# Substitutions in a nanobody designed against a DUF2218 protein

The target was a DUF2218 domain-containing protein from Actinomycetaceae, possibly one domain of the full protein. Its site was largely helical, rich in arginine and histidine, and interspersed with hydrophobic side chains. All structures and binding outcomes here were computed by a predictive model, and none was measured experimentally.

Target sequence: MESVATVTTSRAARYGKQLAAHMGRRISASWDGESGSLEFSDSCAVGLHASDEALTMSLKCPSDEIGHFESVIGRHLARFGAREALTVCWIRDDGSEGTTQGPFTPESKPAG

Starting nanobody: QVQLQESGGGLVQAGGSLRLSCAVSGISVSESDMYWYRQAPGKQRELVAIIYYDGFKDYADSAKGRFTISRDNTKNTVYLQMDNLKPEDTAVYYCNADYQTRDYWGQGTQVTVSS

The two are predicted to dock like this:
Amino acid sequence: MESVATVTTSRAARYGKQLAAHMGRRISASWDGESGSLEFSDSCAVGLHASDEALTMSLKCPSDEIGHFESVIGRHLARFGAREALTVCWIRDDGSEGTTQGPFTPESKPAG
Amino acid sequence: QVQLQESGGGLVQAGGSLRLSCAVSGISVSESDMYWYRQAPGKQRELVAIIYYDGFKDYADSAKGRFTISRDNTKNTVYLQMDNLKPEDTAVYYCNADYQTRDYWGQGTQVTVSS
């Protein structure tokens, strides 16, 4: 199954580099300045591409894991982009809605 | 003042079992991705197991079927149950937390498996 998120930002290359550097402590990751990848397993990886206007993230995973890795990638990006209030919305290749992460709000505490 | 304190290591015969614990203070394990790594002398540190904040678990190939990661959110503690231990599992085992994209590391606990 495939899932794609396109995140509008003028800082796409910065965030792509930041994702690759952070995840590269744990998993295989690459970044060449405009494009990269994160390899979570033999069957689950995300391709990253930065333009001047957006970061595009193309996730390929088994269908029973794809929501989990959408969340892993999305919550990290939302945290990195907290000052822009980034929201990450995934759209799956069957046309269905994927998951949504962000915006990150570090000051909010839930009221009971 | 985030602290991760590993315990439960020691000397064990091949085929035996150990349970490692990682007691965490200063952050919540239920809001963190928690990792076990190991490092044998002269080798690079390698991933052993992950428990993500949402409870999803993953294992390195060398650990699958023998090791189990778990957590107790009320004790703020992560565990690694290691069964059918082999001499190749001899290493220092480290707990690691990824909390809000910040890394925290324990000091490690030695596991030694004799033949």

Residues are numbered sequentially along each chain, without an antibody numbering scheme. Each variant altered only the nanobody and was compared with the parent sequence, the best design up to that point.

## Methionine in place of Asp58

Asp58, in CDR2, had no steady contact with the target. Predicted affinity rose sharply with methionine, and this variant became the parent sequence. Met58 packed against the target's Phe40 and Phe69, while the nanobody's Tyr53 gained a hydrogen bond to target Arg75. A flexible, nonpolar chain probably suited this aromatic patch better than a short carboxylate.

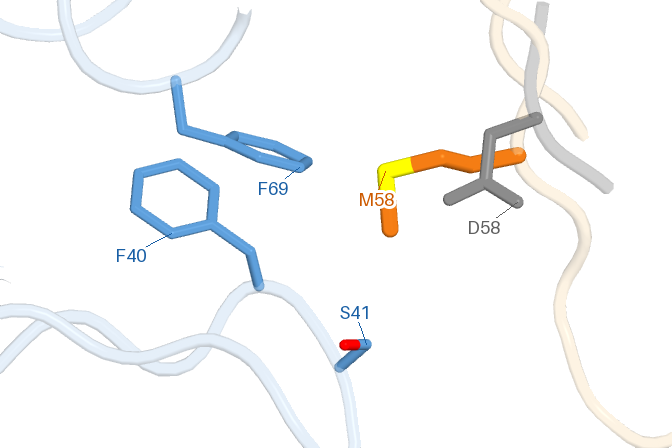
Methionine in place of Asp58 near target Phe40 and Phe69, with the old side chain gray, the new orange and target residues blue. Throughout, dashed lines are the polar contacts of just the one model drawn; some don't hold up in repeat predictions, and the text doesn't count them.

## Valine in place of Tyr53 and tyrosine in place of Gln100

Tyr53 in CDR2 packed against and hydrogen-bonded to target Arg75, and Gln100 in CDR3 rested on target Arg79. The variant's predicted affinity was lower. Tyr100 still lay against Arg79, but Val53 scarcely reached Arg75, and the nanobody's Tyr35 lost its hydrogen bond to target Arg26. Valine may have been too short, although the substitutions were not separated.

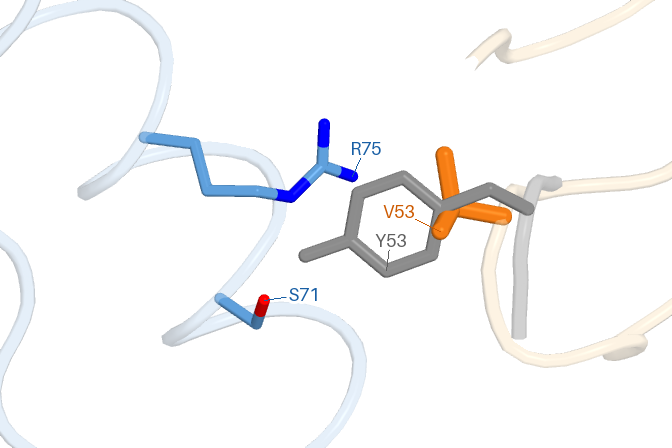
Valine in place of Tyr53, beside target Ser71 and Arg75.

## Tryptophan in place of Tyr35 and arginine in place of Phe56

Tyr35 in CDR1 hydrogen-bonded to target Arg26, and Phe56 in CDR2 covered target Glu65, His68 and Phe69. Predicted affinity fell steeply. Trp35 packed against target Arg26 and Ile27 without that bond, and Arg56 retained only His68. Both losses plausibly contributed, outweighing new contacts elsewhere.

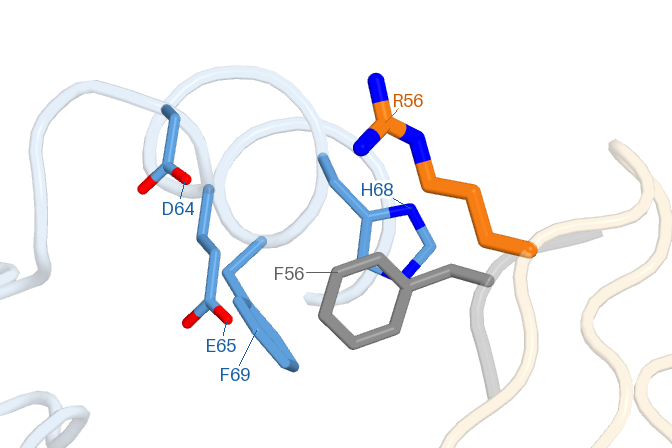
Arginine in place of Phe56, near target Glu65, His68 and Phe69.

## Glutamine in place of Tyr35 and isoleucine in place of Tyr53

These tyrosines packed against and hydrogen-bonded to target Arg26 and Arg75, respectively. Predicted affinity increased, and both substitutions entered the parent sequence. Gln35 preserved both interactions with Arg26, which gained a hydrogen bond from the nanobody's framework Tyr37 and lost one from its Asn96. Ile53 kept only the packing on Arg75. The slimmer glutamine may have let Tyr37 engage, but neither substitution could be credited alone.

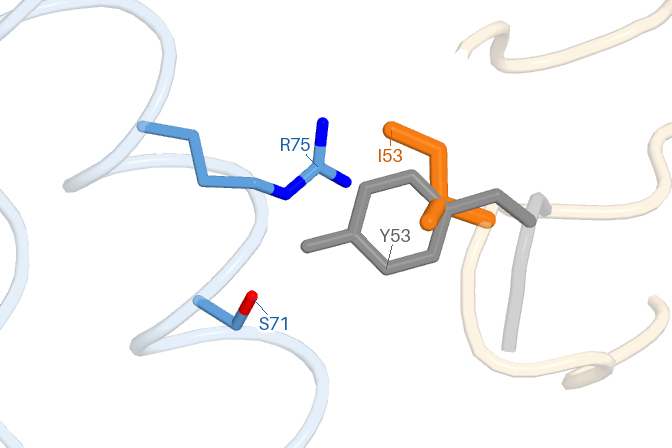
Isoleucine in place of Tyr53, beside target Ser71 and Arg75.

## Leucine in place of Tyr52 and tyrosine in place of Asp98

Tyr52 in CDR2 lay against target His68 and Val72. Asp98 in CDR3 hydrogen-bonded to target His22 and His76 and formed a salt bridge with Arg26. Predicted affinity was far lower, and the model could not place the nanobody reliably. A bulky, neutral ring seemed ill suited to the carboxylate's polar niche, though leucine may have shared the blame.

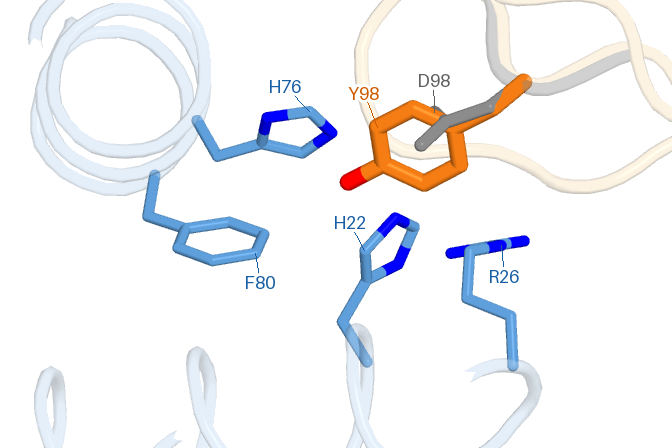
Tyrosine in place of Asp98, laid onto the parent's pose near target His22, Arg26 and His76.

## Glutamine in place of Asp54 and asparagine in place of Asp103

Asp54 in CDR2 hydrogen-bonded to target His68, while Asp103 in CDR3 formed salt bridges with target Arg25 and Arg26. A large decrease in predicted affinity followed. Both amides only grazed the target, and the nanobody's Gln35 and Tyr37 lost their hydrogen bonds to Arg26. Removing two negative charges probably weakened attraction to this basic surface.

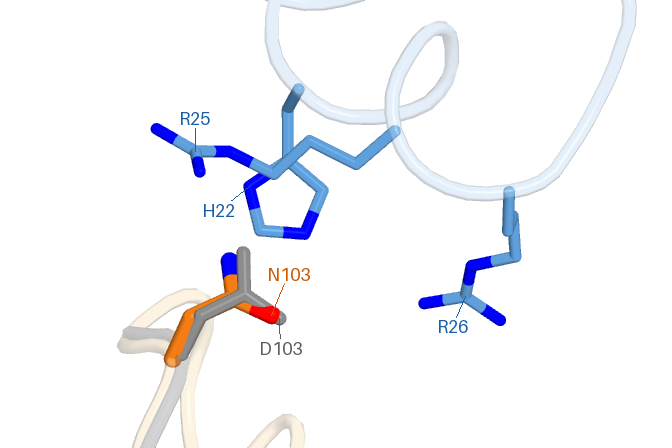
Asparagine in place of Asp103, near target His22, Arg25 and Arg26.

## Aspartate in place of Tyr52 and tryptophan in place of Phe56

Together these rings covered target Glu65, His68, Phe69 and Val72. Predicted affinity decreased greatly, and no trustworthy binding arrangement emerged. A charge beside Val72 or a larger ring at position 56 could each have disrupted the packing.

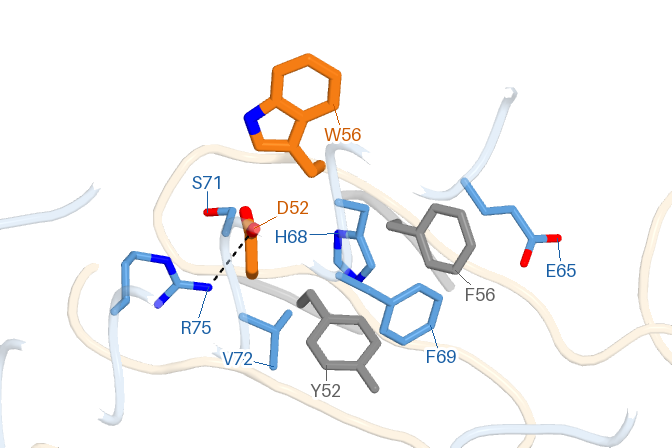
Aspartate in place of Tyr52 and tryptophan in place of Phe56, near target His68, Phe69 and Val72.

## Alanine in place of Thr101 and threonine in place of Arg102

In CDR3, Thr101 sat against target His76, Arg79 and Phe80, whereas Arg102 only brushed target Glu107. Predicted affinity was higher, and the pair was carried forward. Ala101 kept all three neighbours, and Thr102 lightly touched target His22. The contacts offered little explanation; a snugger fit for alanine or one less positive charge near the target's arginines might have helped.

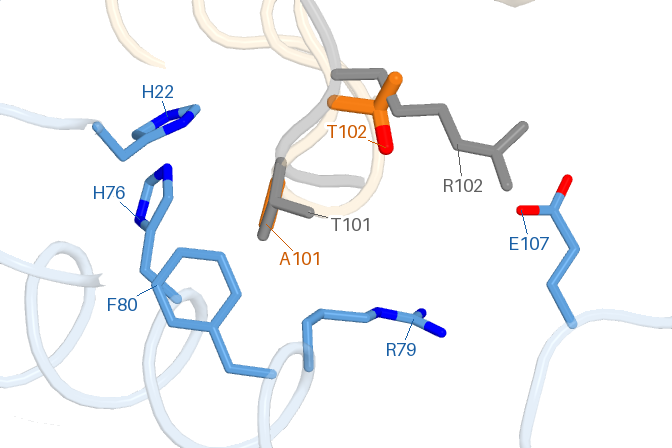
Alanine in place of Thr101 and threonine in place of Arg102, near target His22, His76, Arg79 and Phe80.

## Valine in place of Phe56 and serine in place of Asp98

Phe56 spanned target Glu65, His68 and Phe69, and Asp98 linked target His22, Arg26 and His76. The variant had much lower predicted affinity. Val56 reached only His68, and Ser98 made just glancing contacts. Both side chains were probably too short, and serine also lacked the charge.

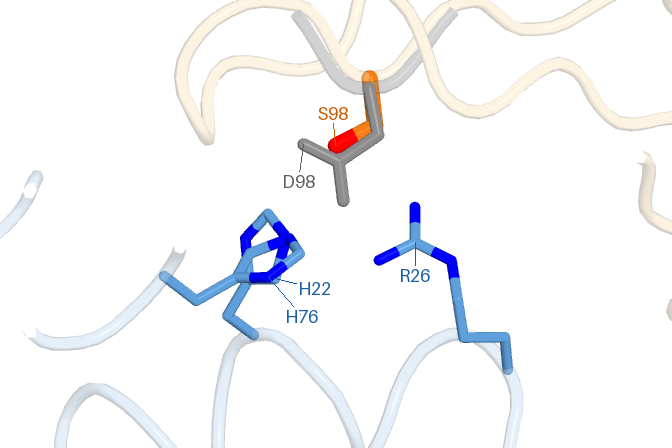
Serine in place of Asp98, near target His22, Arg26 and His76.

## Histidine in place of Phe56 and leucine in place of Ala101

Phe56's partners included target Phe69, while Ala101 nestled against target His76, Arg79 and Phe80. Predicted affinity fell substantially. His56 lost Phe69. Leu101 added a contact with target His22, but the nanobody's Asp98 no longer packed on His76, and its Tyr37 lost the hydrogen bond to target Arg26. Crowding by leucine and poorer packing by histidine were both plausible causes.

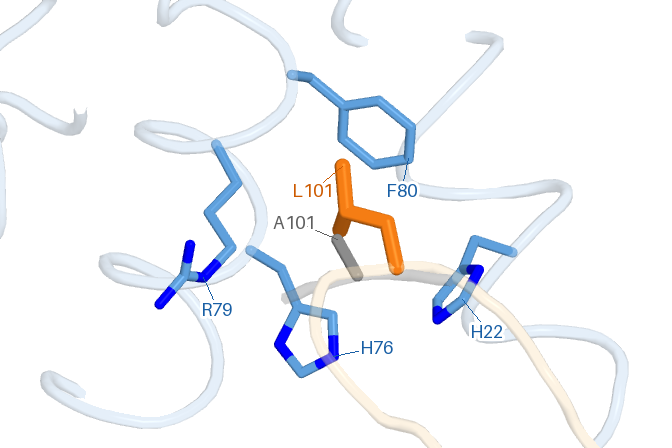
Leucine in place of Ala101, among target His22, His76, Arg79 and Phe80.

## Aspartate in place of Ala101

Alanine's methyl group touched target His76, Arg79 and Phe80. This single substitution produced a large fall in predicted affinity. Asp101 kept those neighbours but formed no salt bridge with Arg79, and the nanobody's Asp98 lost its packing on His76. Burying an unpaired carboxylate beside Phe80 was probably costly, even within a basic site.

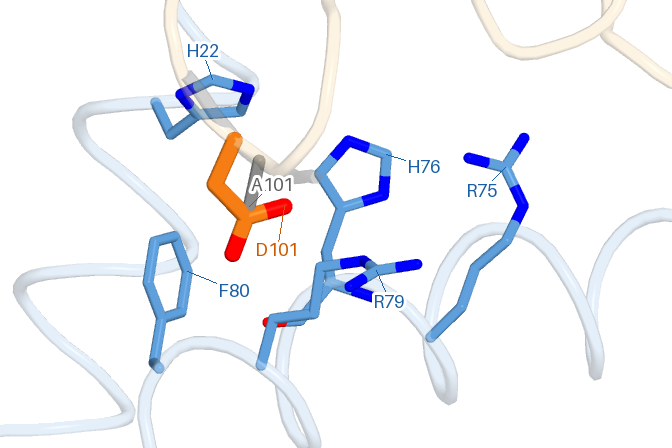
Aspartate in place of Ala101, beside target His76, Arg79 and Phe80.

## Glycine in place of Asp33

Asp33 in CDR1 formed a salt bridge with target Arg75. With glycine, predicted affinity decreased. Gly33 had no lasting contact, and the nanobody's Gln35 lost its hydrogen bond to target Arg26. The charge pair apparently contributed, and glycine may also have loosened the loop.

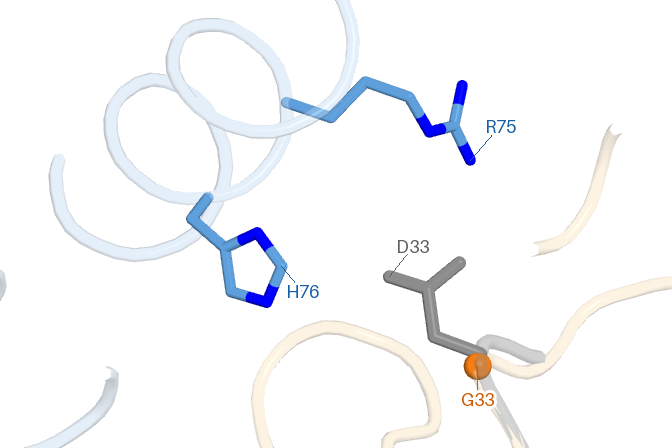
Glycine in place of Asp33, near target Arg75 and His76.

## Methionine in place of Phe56 and asparagine in place of Asp98

Phe56 packed on target Glu65, His68 and Phe69, while Asp98 engaged target His22, His76 and Arg26. Predicted affinity was markedly lower. Met56 kept all three partners and Asn98 both hydrogen bonds to the histidines, but the Arg26 salt bridge and packing on His76 disappeared. This pointed to the charge at position 98, without excluding a cost from losing the ring.

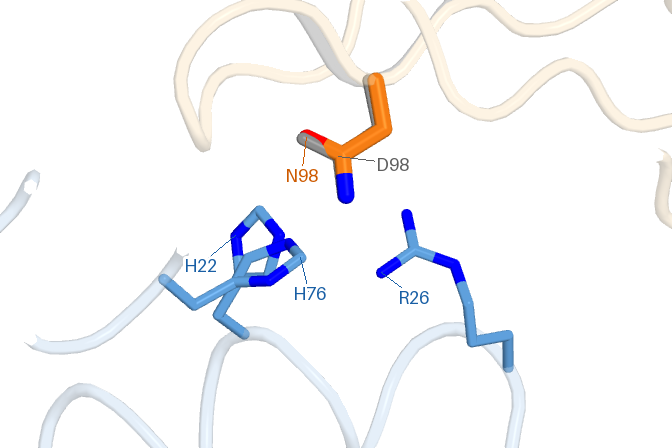
Asparagine in place of Asp98, near target His22, Arg26 and His76.

## Glutamine in place of Tyr52 and histidine in place of Phe56

Both rings touched target His68, with Tyr52 also reaching Val72 and Phe56 reaching Glu65 and Phe69. Predicted affinity fell heavily. The nanobody shifted, and both new residues contacted only His68, Gln52 through a hydrogen bond as well as packing. That bond apparently could not replace the lost hydrophobic contact.

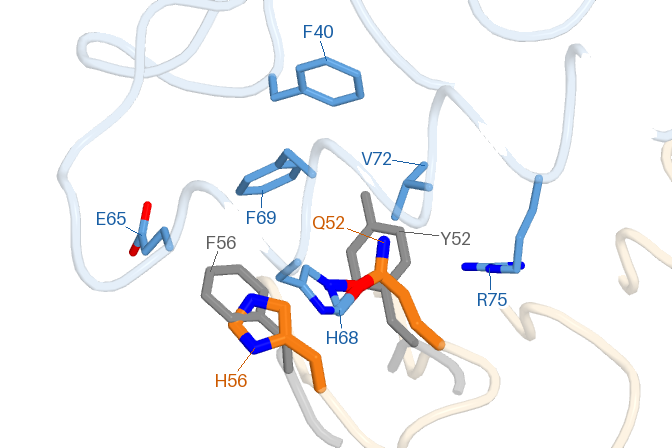
Glutamine in place of Tyr52 and histidine in place of Phe56, near target His68, Phe69 and Val72.

## Glutamate in place of Gln100

Gln100 rested against target Arg79. Predicted affinity was essentially unchanged, so the parent sequence was retained. Glu100 added a salt bridge to Arg79 but lay close to target Glu107, and attraction and repulsion may have cancelled.

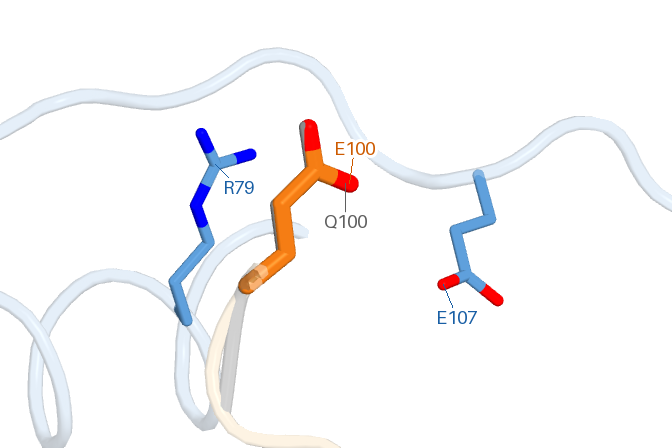
Glutamate in place of Gln100, near target Arg79 and Glu107.

## Glycine in place of Asp54 and threonine in place of Ala101

Asp54 packed against and hydrogen-bonded to target His68, and Ala101 met target His76, Arg79 and Phe80. Predicted affinity was lower. Gly54 had no persistent contact, while the restored Thr101 touched the same residues as alanine. Either the lost His68 interaction or threonine's extra bulk could have been responsible.

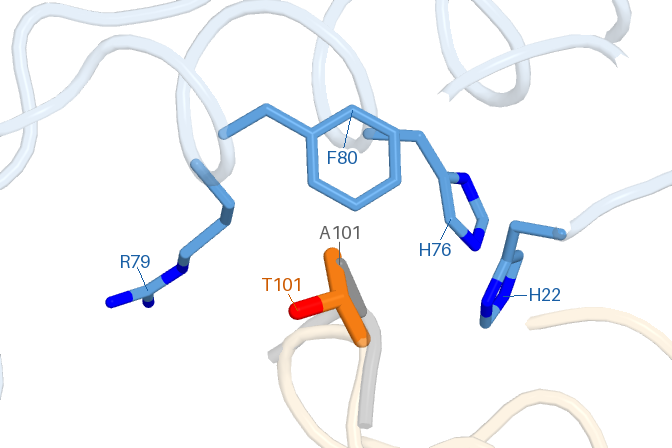
Threonine in place of Ala101, beside target His76, Arg79 and Phe80.

## Tyrosine in place of Asp98 and leucine in place of Asp103

Both aspartates paired with target Arg26; Asp98 also bonded to His22 and His76, and Asp103 to Arg25. Predicted affinity decreased drastically, leaving the nanobody's position uncertain. Stripping both carboxylates from CDR3 presumably deprived this basic cluster of its main partners.

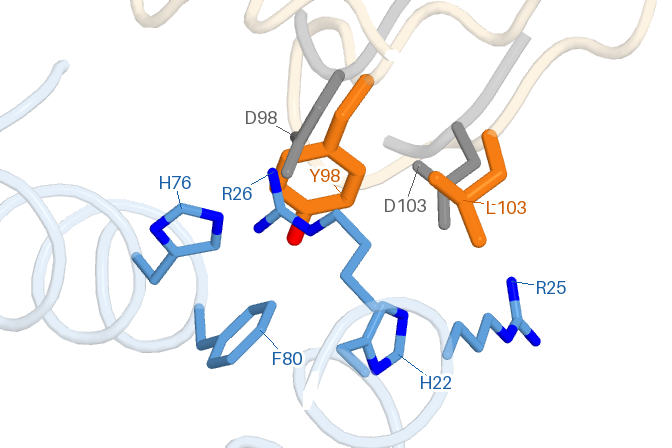
Tyrosine in place of Asp98 and leucine in place of Asp103, near target His22, Arg25, Arg26 and His76.

## Valine in place of Tyr52

Tyr52 stretched across target His68 and Val72. Predicted affinity fell. Val52 retained only Val72, and the nanobody's Met58 lost contact with target Phe40. Hydrophobicity alone seemed insufficient without the ring's reach.

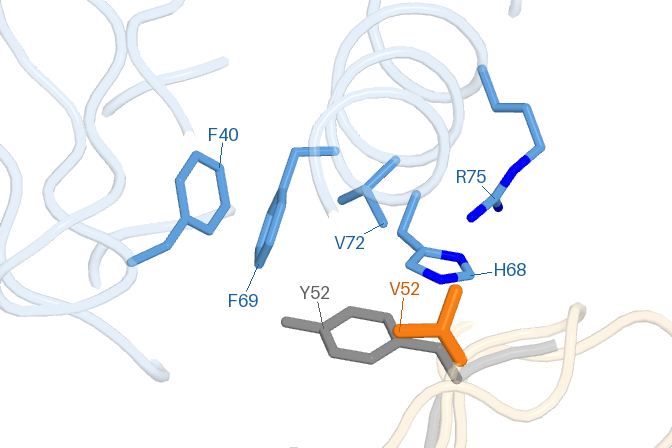
Valine in place of Tyr52, near target Phe40, His68 and Val72.

## Glutamine in place of Asn96 and threonine in place of Asp98

Asn96 in CDR3 hardly touched target Arg26, whereas Asp98 bound it along with His22 and His76. Predicted affinity was far lower. Both new residues hydrogen-bonded to Arg26, but the salt bridge and histidine contacts vanished. The nanobody's Gln35 and Tyr37 also lost their hydrogen bonds to Arg26, and its Leu47 its packing there. Neutral bonds apparently compensated poorly for this network.

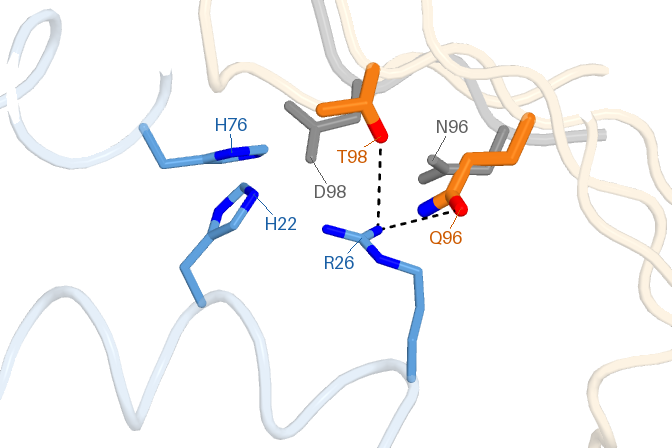
Glutamine in place of Asn96 and threonine in place of Asp98, near target His22, Arg26 and His76.

## What the predictions favored

The best design carried Gln35, Ile53, Met58, Ala101 and Thr102. Its interface was modelled with confidence, and its predicted affinity was much higher than that of the starting nanobody.

Final sequence: QVQLQESGGGLVQAGGSLRLSCAVSGISVSESDMQWYRQAPGKQRELVAIIYIDGFKMYADSAKGRFTISRDNTKNTVYLQMDNLKPEDTAVYYCNADYQATDYWGQGTQVTVSS

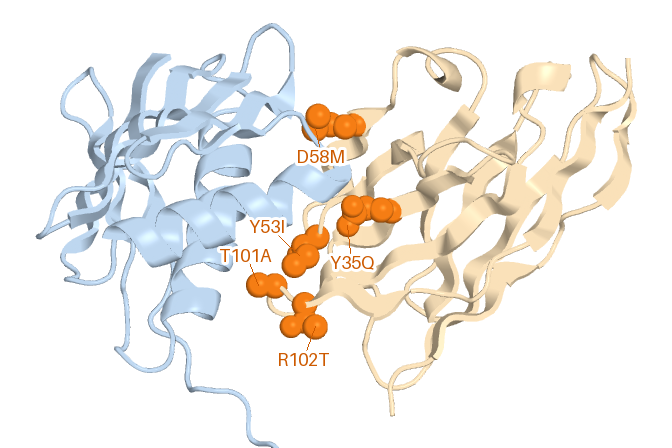
The final complex, with the target pale blue, the nanobody pale orange and side chains differing from the start as orange spheres.

Against the target's basic residues, the predictions favored precisely placed carboxylates: Asp98 for His22, Arg26 and His76, Asp103 for Arg25 and Arg26, Asp33 for Arg75, and Asp54 for His68. The nanobody's Gln35, Tyr37 and Leu47 completed the surroundings of target Arg26. Every variant lacking Asp98 had much lower predicted affinity, although each carried a second substitution.

Across target Phe40, His68, Phe69 and Val72, the predictions favored broad hydrophobic packing from Tyr52, Phe56 and Met58. Methionine gave the clearest gain from a single substitution, whereas Phe56, like Asp54 and Asp103, was only ever replaced in a pair. Beside target His76 and Phe80, a small, uncharged residue such as Ala101 appeared to fit best.

The predictions argued against neutralizing the aspartates, shrinking the CDR2 rings or making them polar, and putting an acid or probably a bulky side chain at position 101. Extra negative charge was no general remedy, and at position 100, near target Glu107, it brought no predicted gain.